# An antibody Fv against a Halococcus DUF5615 protein, swap by swap

The surface this Fv covered on the DUF5615 domain-containing protein from Halococcus had two parts: an acidic stretch facing the heavy chain, and an aromatic patch facing the light chain. All structures and binding effects here came from computation, with nothing measured.

Target: MTVRFFADEHVPSAVTATLRSNGYTVITAQERYGRESVDEALLEECAHDGLVVLTNDRDFIELDDEIEHAGIVVYTTPNPNPSEFAVAIERVERFFAADELANQLVWLENWL

Starting Fv: VH: EVQLVESGGGLVQPGKSLKLSCEASGFTLSMKDMHWVRQAPGRGLESVAYISRGSSIIKYADAVKGRFTVSRDNAKNLLFLQMNILKSEDTAMYYCAREKNNKHYWGQGTMVTVSS VL: DIQMTQSPSSLPASLGDRVTINCQASQDIPNYLNWYQQKPGKAPKLLIYYANNLADGVPSRFSGSGSGRDSSFTISSLESEDIGSYYCQQSPTFLTTFGPGTKLEIK

A model of the two together, with the target as the first chain:
Amino acid sequence: MTVRFFADEHVPSAVTATLRSNGYTVITAQERYGRESVDEALLEECAHDGLVVLTNDRDFIELDDEIEHAGIVVYTTPNPNPSEFAVAIERVERFFAADELANQLVWLENWL
Amino acid sequence: EVQLVESGGGLVQPGKSLKLSCEASGFTLSMKDMHWVRQAPGRGLESVAYISRGSSIIKYADAVKGRFTVSRDNAKNLLFLQMNILKSEDTAMYYCAREKNNKHYWGQGTMVTVSS
Amino acid sequence: DIQMTQSPSSLPASLGDRVTINCQASQDIPNYLNWYQQKPGKAPKLLIYYANNLADGVPSRFSGSGSGRDSSFTISSLESEDIGSYYCQQSPTFLTTFGPGTKLEIK
Repeated sequence: MTVRFFADEHVPSAVTATLRSNGYTVITAQERYGRESVDEALLEECAHDGLVVLTNDRDFIELDDEIEHAGIVVYTTPNPNPSEFAVAIERVERFFAADELANQLVWLENWL
Repeated sequence: EVQLVESGGGLVQPGKSLKLSCEASGFTLSMKDMHWVRQAPGRGLESVAYISRGSSIIKYADAVKGRFTVSRDNAKNLLFLQMNILKSEDTAMYYCAREKNNKHYWGQGTMVTVSS
Repeated sequence: DIQMTQSPSSLPASLGDRVTINCQASQDIPNYLNWYQQKPGKAPKLLIYYANNLADGVPSRFSGSGSGRDSSFTISSLESEDIGSYYCQQSPTFLTTFGPGTKLEIK
């Protein structure tokens, strides 16, 4: 089963486009959720929809231990290389079974 | 302050059962993934069981599958390990642990000795 | 399941020595590898997380590195309080996997 992502507003469009071209479902903040959603509510909505949150927002790191979620992939570089990002995501998907990302915090730099 | 305190260990005959408890304080157990880890005397660490927050994912080491059951009572901040059909090779110090990213907390352990 | 090996199983060393302990996974792992120190009669203490990050309060003489299947842990200059057992642990899985341990002793 292919992982389905929610990309927050800071994820560059080149990254989301590259993930989509590699066959991933990516819902963006511009398409589904208002820009004023609080992080807790967003994470809960994504959990309900089976969406793994893709973000550079460190606030989600603290929420990992507080909110049940379908998975959080966090990255720290301000200018991620889309191809390297997609390779890292592919490695994560190979390592985790489809349901094993639930309640996991994945630091994407550890998969490059 | 985060603390984990195991209890319920003791001397027990092979084939019998024992239930271990782990009392958590300083955090809300229901929101944490938890582990049971054991260590036979003079031996290394061996993971025994994992239970996710909300108890939605539960995993066991092959050596204990079908004999051990991990569970929790979130209202009482308690984690349990039910150990059935105990064998001499189950003799070990049993730890409960919370292991997440850089936040690793372990209890002091409770000793289980399986001997006739 | 991922299996972990460690070498050496026992490491006699002198104070001030540089010591290195190696850990190998049965398949490529991400940098989700931890190192623990255990003193007799005590619970394990986290030293290194994510392969190369020092845990809070851990002296800078400890370090870790690794890529793919191979990881190592180094004490740059052994001190008497460093005696004990050392374990690597692969941790991004639900059920974690420990290496068999290395007993570090004064020779």

Numbering is sequential along each chain. Binder residues are marked heavy or light, and unmarked residues are the target's.

Initially, heavy R53, R98, K100 and K103 formed salt bridges with D64 or D65, and heavy K59 paired with E100. The light-chain loops covered F95, W107, N110 and W111.

## 1. Heavy K103Y / light F94V

When these swaps were modeled, the complex was strongly destabilized relative to the start. Heavy K103 in CDR-H3 had paired with D65, and light F94 in CDR-L3 had rested against E100 and Q104. The variant could not be placed reliably, perhaps because it shed both charge and bulk.

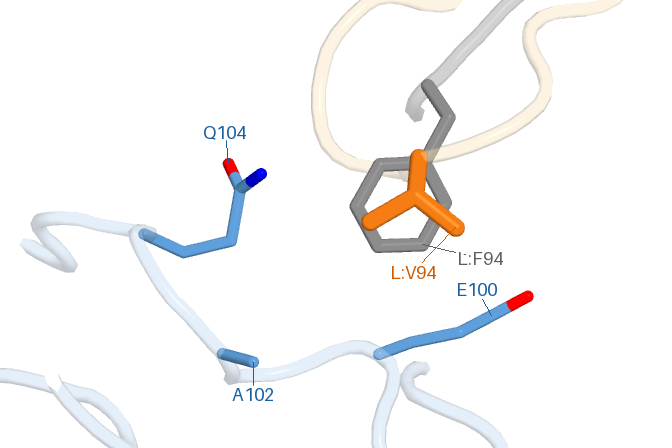
Light F94V near E100, A102 and Q104, with the old side chain gray, the new one orange and target residues blue. These views use one predicted model apiece and draw its polar contacts as dashes; the text follows the consensus of the predictions, so the two can differ.

## 2. Heavy N101D / light F94L

This mutant was predicted to bind more avidly than the start and became the running best. Light L94 kept the E100 contact and traded Q104 for F96, a plausible nonpolar partner for leucine. Heavy 101 in CDR-H3 only grazed the target with either side chain. Elsewhere, heavy D33 gained a hydrogen bond to Q104, and heavy K100 replaced heavy R98 in pairing with D65.

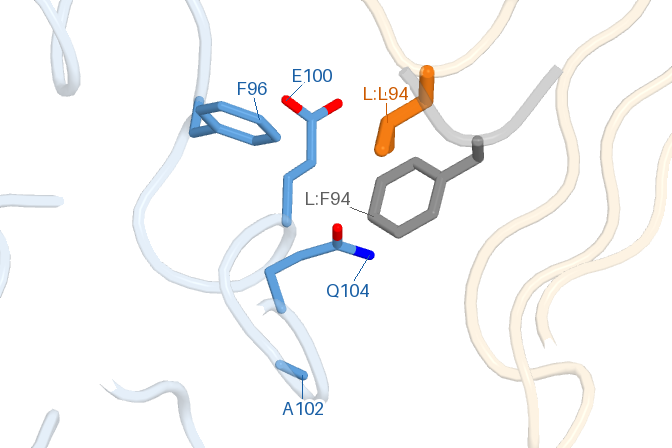
Light F94L beside target F96, E100, A102 and Q104.

## 3. Heavy M31R/R53Q / light A55K/P92M

So, this variant versus the running best: much weaker predicted binding, with no dependable placement. Heavy R53 in CDR-H2 had made a salt bridge to D64, which neutral glutamine cannot replace. Heavy M31 in CDR-H1 had contacted E66 and I67, and light P92 in CDR-L3 had met F95 and W111. Light A55 lay off the interface.

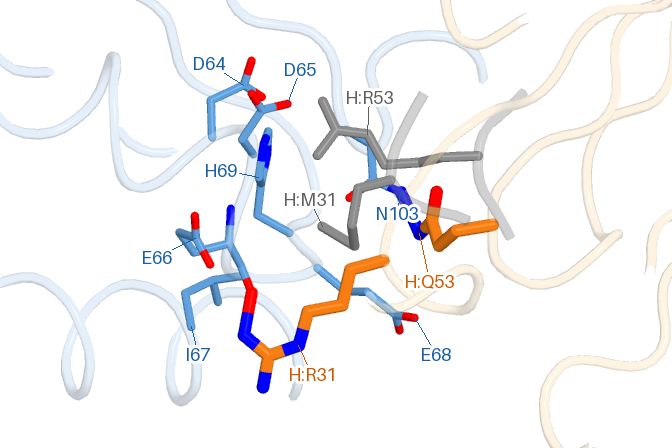
Heavy R53Q/M31R beside target D64 through H69 and N103.

## 4. Heavy K59H / light P30V/T93N/L94S

Modeling these swaps destabilized the complex severely, leaving its geometry uncertain. Heavy K59 in CDR-H2 had paired with E100, while light P30, T93 and L94 had together covered F95, F96 and W111. Histidine is mostly neutral, and asparagine and serine probably suited the aromatic patch poorly.

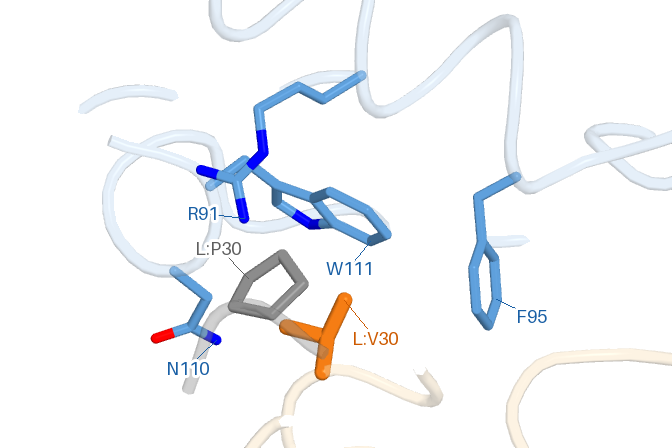
Light P30V near target R91, F95, N110 and W111.

## 5. Heavy R53Y / light D28V

This mutant was expected to bind less avidly than the running best. Heavy Y53 hydrogen-bonded to E68, giving up arginine's hold on D64 and N103. In CDR-L1, light V28 merely brushed F95, where aspartate had paired with R91. Heavy R98 regained D65, apparently too little compensation for the lost salt bridges.

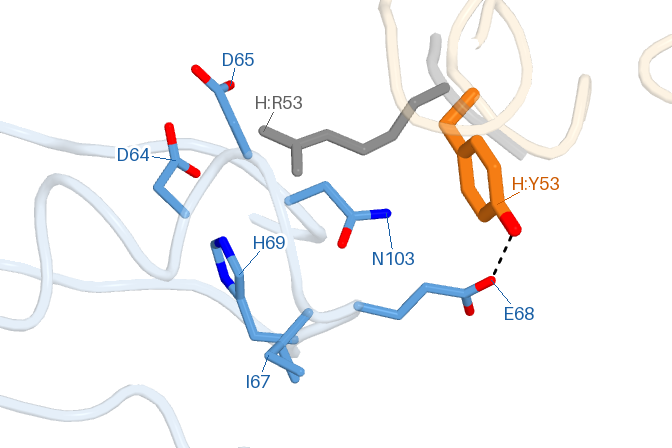
Heavy R53Y near target D64, E68 and N103.

## 6. Heavy K59I / light N31G/Y32D/L94S

Against the running best, computed binding was far weaker, and no clear arrangement emerged. In CDR-L1, light N31 had hydrogen-bonded to N110 backbone to backbone, and light Y32 had lain against N110 and W111. Replacing that ring with a charge may have hurt, as may removing heavy K59 from E100 and light L94 from F96.

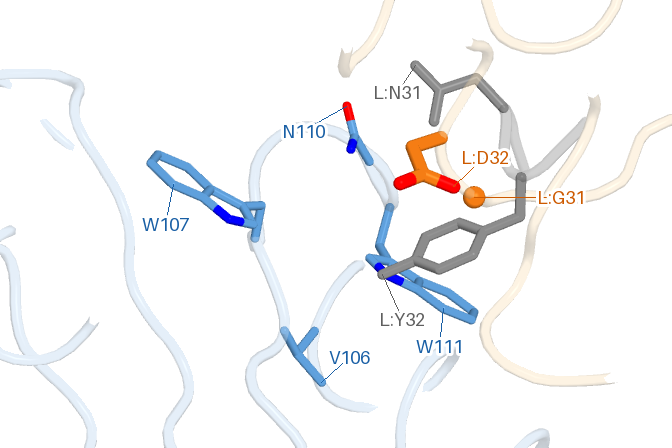
Light Y32D/N31G beside target V106, W107, N110 and W111.

## 7. Heavy M31R/R53Q / light P30V/P92M

When this set was modeled, the complex was greatly destabilized and could not be positioned with confidence. It repeated most of variant 3, including the loss of the arginine facing D64. Both light-chain prolines had touched F95 and W111, so replacing them may also have reshaped those loops.

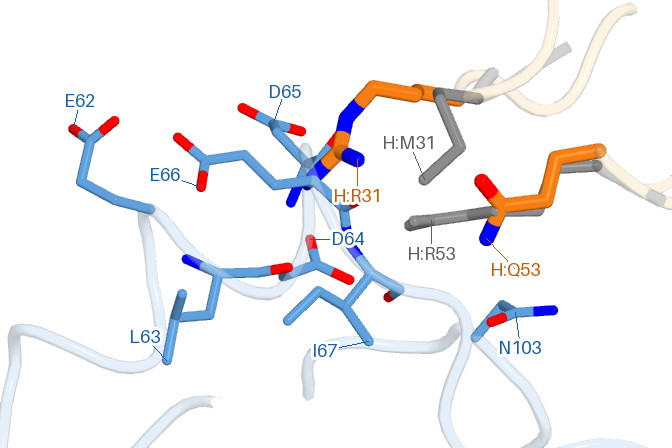
Heavy R53Q/M31R overlaid on the earlier design's pose, near target E62 through I67 and N103.

## 8. Light P92L/L94I

This mutant was predicted to bind far less avidly than the running best. Light P92 had contacted F95 and W111, and light L94 had contacted F96 and E100. Both replacements were nonpolar, suggesting a problem of shape, but there was no trustworthy structure to check.

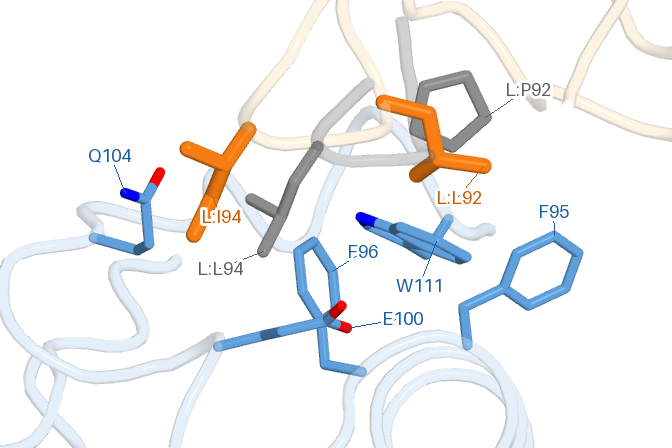
Light P92L/L94I among target F95, F96, E100, Q104 and W111.

## 9. Heavy K32Y / light N31S

So, this pair versus the running best: much weaker modeled binding, without a settled orientation. Heavy K32 in CDR-H1 had formed a salt bridge with D65, which tyrosine cannot make. Serine could in principle keep light N31's backbone bond to N110, but offered less surface against it.

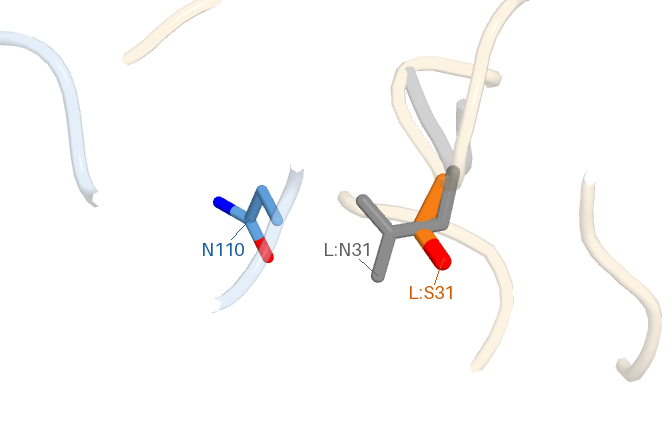
Light N31S overlaid on the earlier design's pose, beside target N110.

## 10. Light P30L/Y32H

With these CDR-L1 swaps modeled, the complex was stabilized, and both were carried forward. Light L30 kept W111 and reached R91 instead of F95. Light H32 stayed against N110 and W111, moving its hydrogen bond from W111 to the N110 backbone. A smaller polar ring seemed compatible here, though neither swap was tested alone. Light Y50 also gained a hydrogen bond to N110, while light D28 lost R91 and light N31 lost N110.

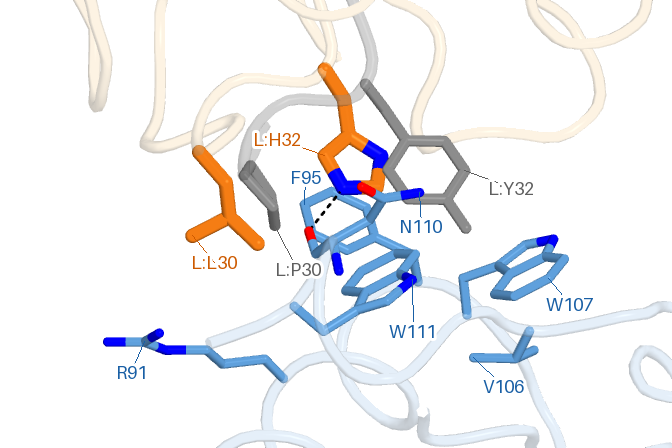
Light Y32H/P30L near target R91, F95, N110 and W111.

## 11. Heavy Y50W/S56D

This CDR-H2 mutant was expected to bind about as well as the running best, and was not kept. Heavy W50 lost tyrosine's hydrogen bond to Q104, and heavy 56 went from skimming N103 to skimming A102. A new hydrogen bond from heavy R53 to N103 may have offset the loss.

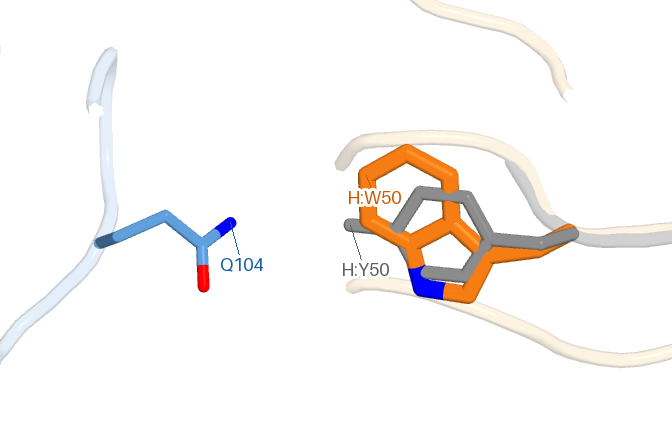
Heavy Y50W beside target Q104.

## 12. Heavy R53G / light Y50G

Compared with the running best, predicted binding was weaker. Heavy R53 had engaged D64, H69 and N103, and light Y50 in CDR-L2 had hydrogen-bonded to N110. Neither glycine held a contact, which likely outweighed heavy I57 newly touching D99.

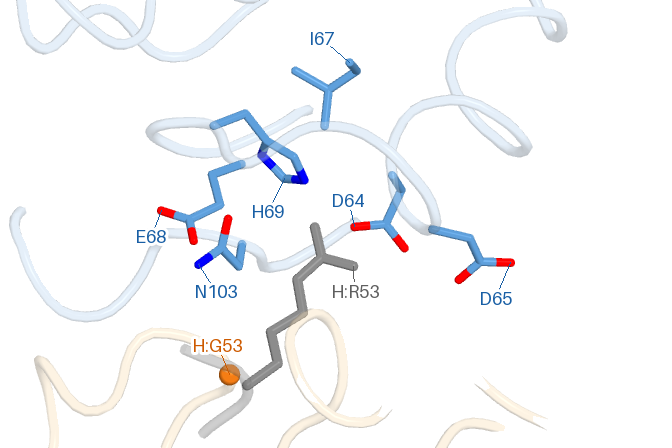
Heavy R53G near target D64, H69 and N103.

## 13. Heavy M31H / light P92I

When this pair was modeled, the complex was essentially unaffected, so the running best stood. Heavy H31 exchanged methionine's packing against D65 and E66 for a hydrogen bond to the D65 backbone. Light I92 added W111 to the F95 contact, and light N31 recovered N110. Possibly canceling those gains, light I2 lost F95 and light L94 lost E100.

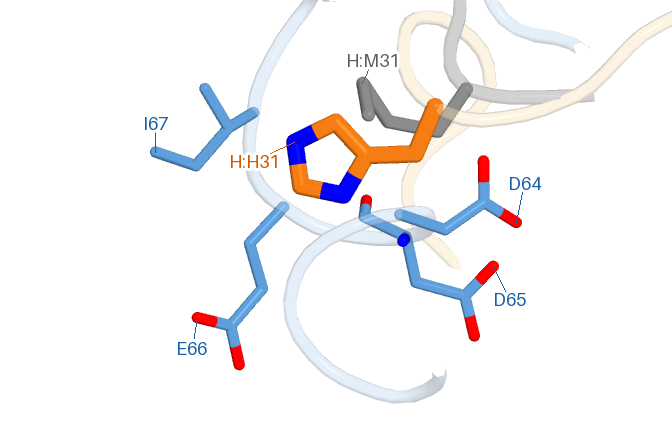
Heavy M31H beside target D64, D65, E66 and I67.

## 14. Heavy S55G/R98S/E99F / light P92I

This mutant was predicted to bind more avidly than the running best and replaced it. Light I92 again spanned F95 and W111. Hydrogen bonds appeared from heavy R53 to N103, heavy D101 to W107 and light N31 to N110. The heavy-chain positions swapped, in CDR-H2 and CDR-H3, made no lasting target contact before or after, so contacts did not explain their role. Since light P92I also appeared in neutral variant 13, it could not take the credit alone.

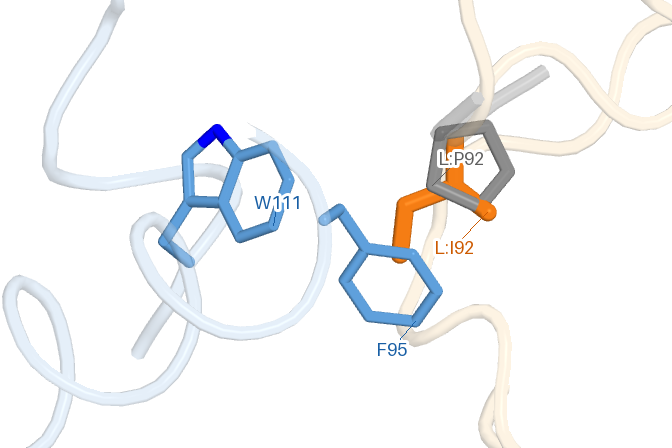
Light P92I beside target F95 and W111.

## 15. Light A55K/T96V

So, this variant versus the running best: about the same computed binding, and neither swap was kept. Light 55 in CDR-L2 and light 96 in CDR-L3 had no persistent target contact with either side chain, which probably explained the tolerance.

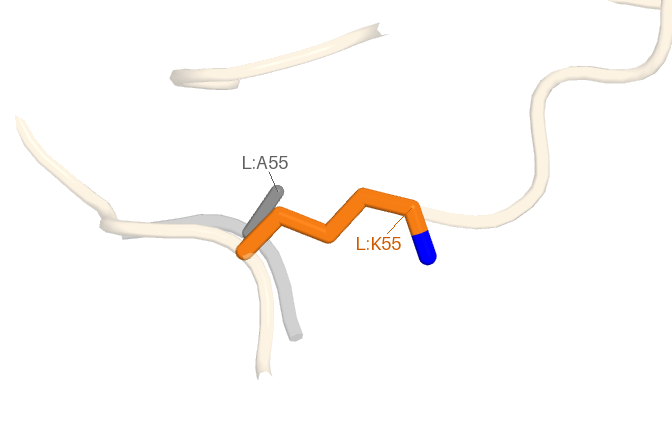
Light A55K, with no target residue close enough to draw.

## The overall best

Variant 14 was predicted to bind far better than the start, with moderate confidence in its modeled interface. It carried heavy S55G/R98S/E99F/N101D and light P30L/Y32H/P92I/F94L.

Final Fv: VH: EVQLVESGGGLVQPGKSLKLSCEASGFTLSMKDMHWVRQAPGRGLESVAYISRGGSIIKYADAVKGRFTVSRDNAKNLLFLQMNILKSEDTAMYYCASFKDNKHYWGQGTMVTVSS VL: DIQMTQSPSSLPASLGDRVTINCQASQDILNHLNWYQQKPGKAPKLLIYYANNLADGVPSRFSGSGSGRDSSFTISSLESEDIGSYYCQQSITLLTTFGPGTKLEIK

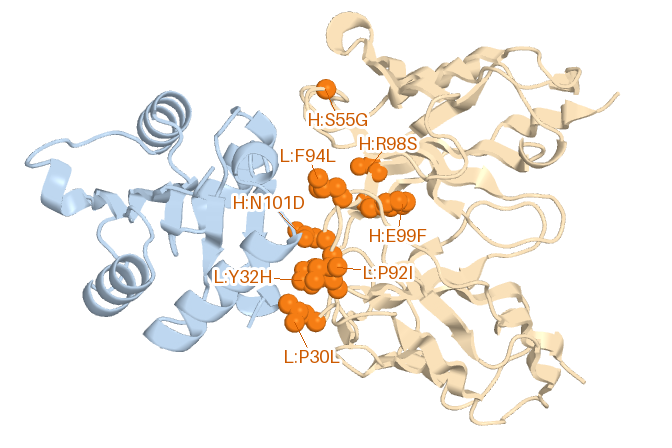
The final complex, with the target pale blue, the binder pale orange and side chains changed from the start as orange spheres.

## What this target wants

Swaps always came in groups, so preferences at single positions are inferences. On the acidic side, the predictions favored long, positive side chains: heavy R53 at D64, heavy K100 at D64 and D65, and heavy K59 at E100. Heavy D33 and D101 added hydrogen bonds to Q104 and W107.

Over F95, F96 and W111, they favored aliphatic light L30, I92 and L94, alongside light T93. Around N110, they favored hydrogen-bonding residues: light N31, H32 and Y50.

The predictions argued against stripping charges from salt bridges or putting small polar residues on the aromatic patch. Every variant replacing heavy R53 fared worse, as did every one with valine, isoleucine or serine at light 94, so even conservative swaps there deserve caution.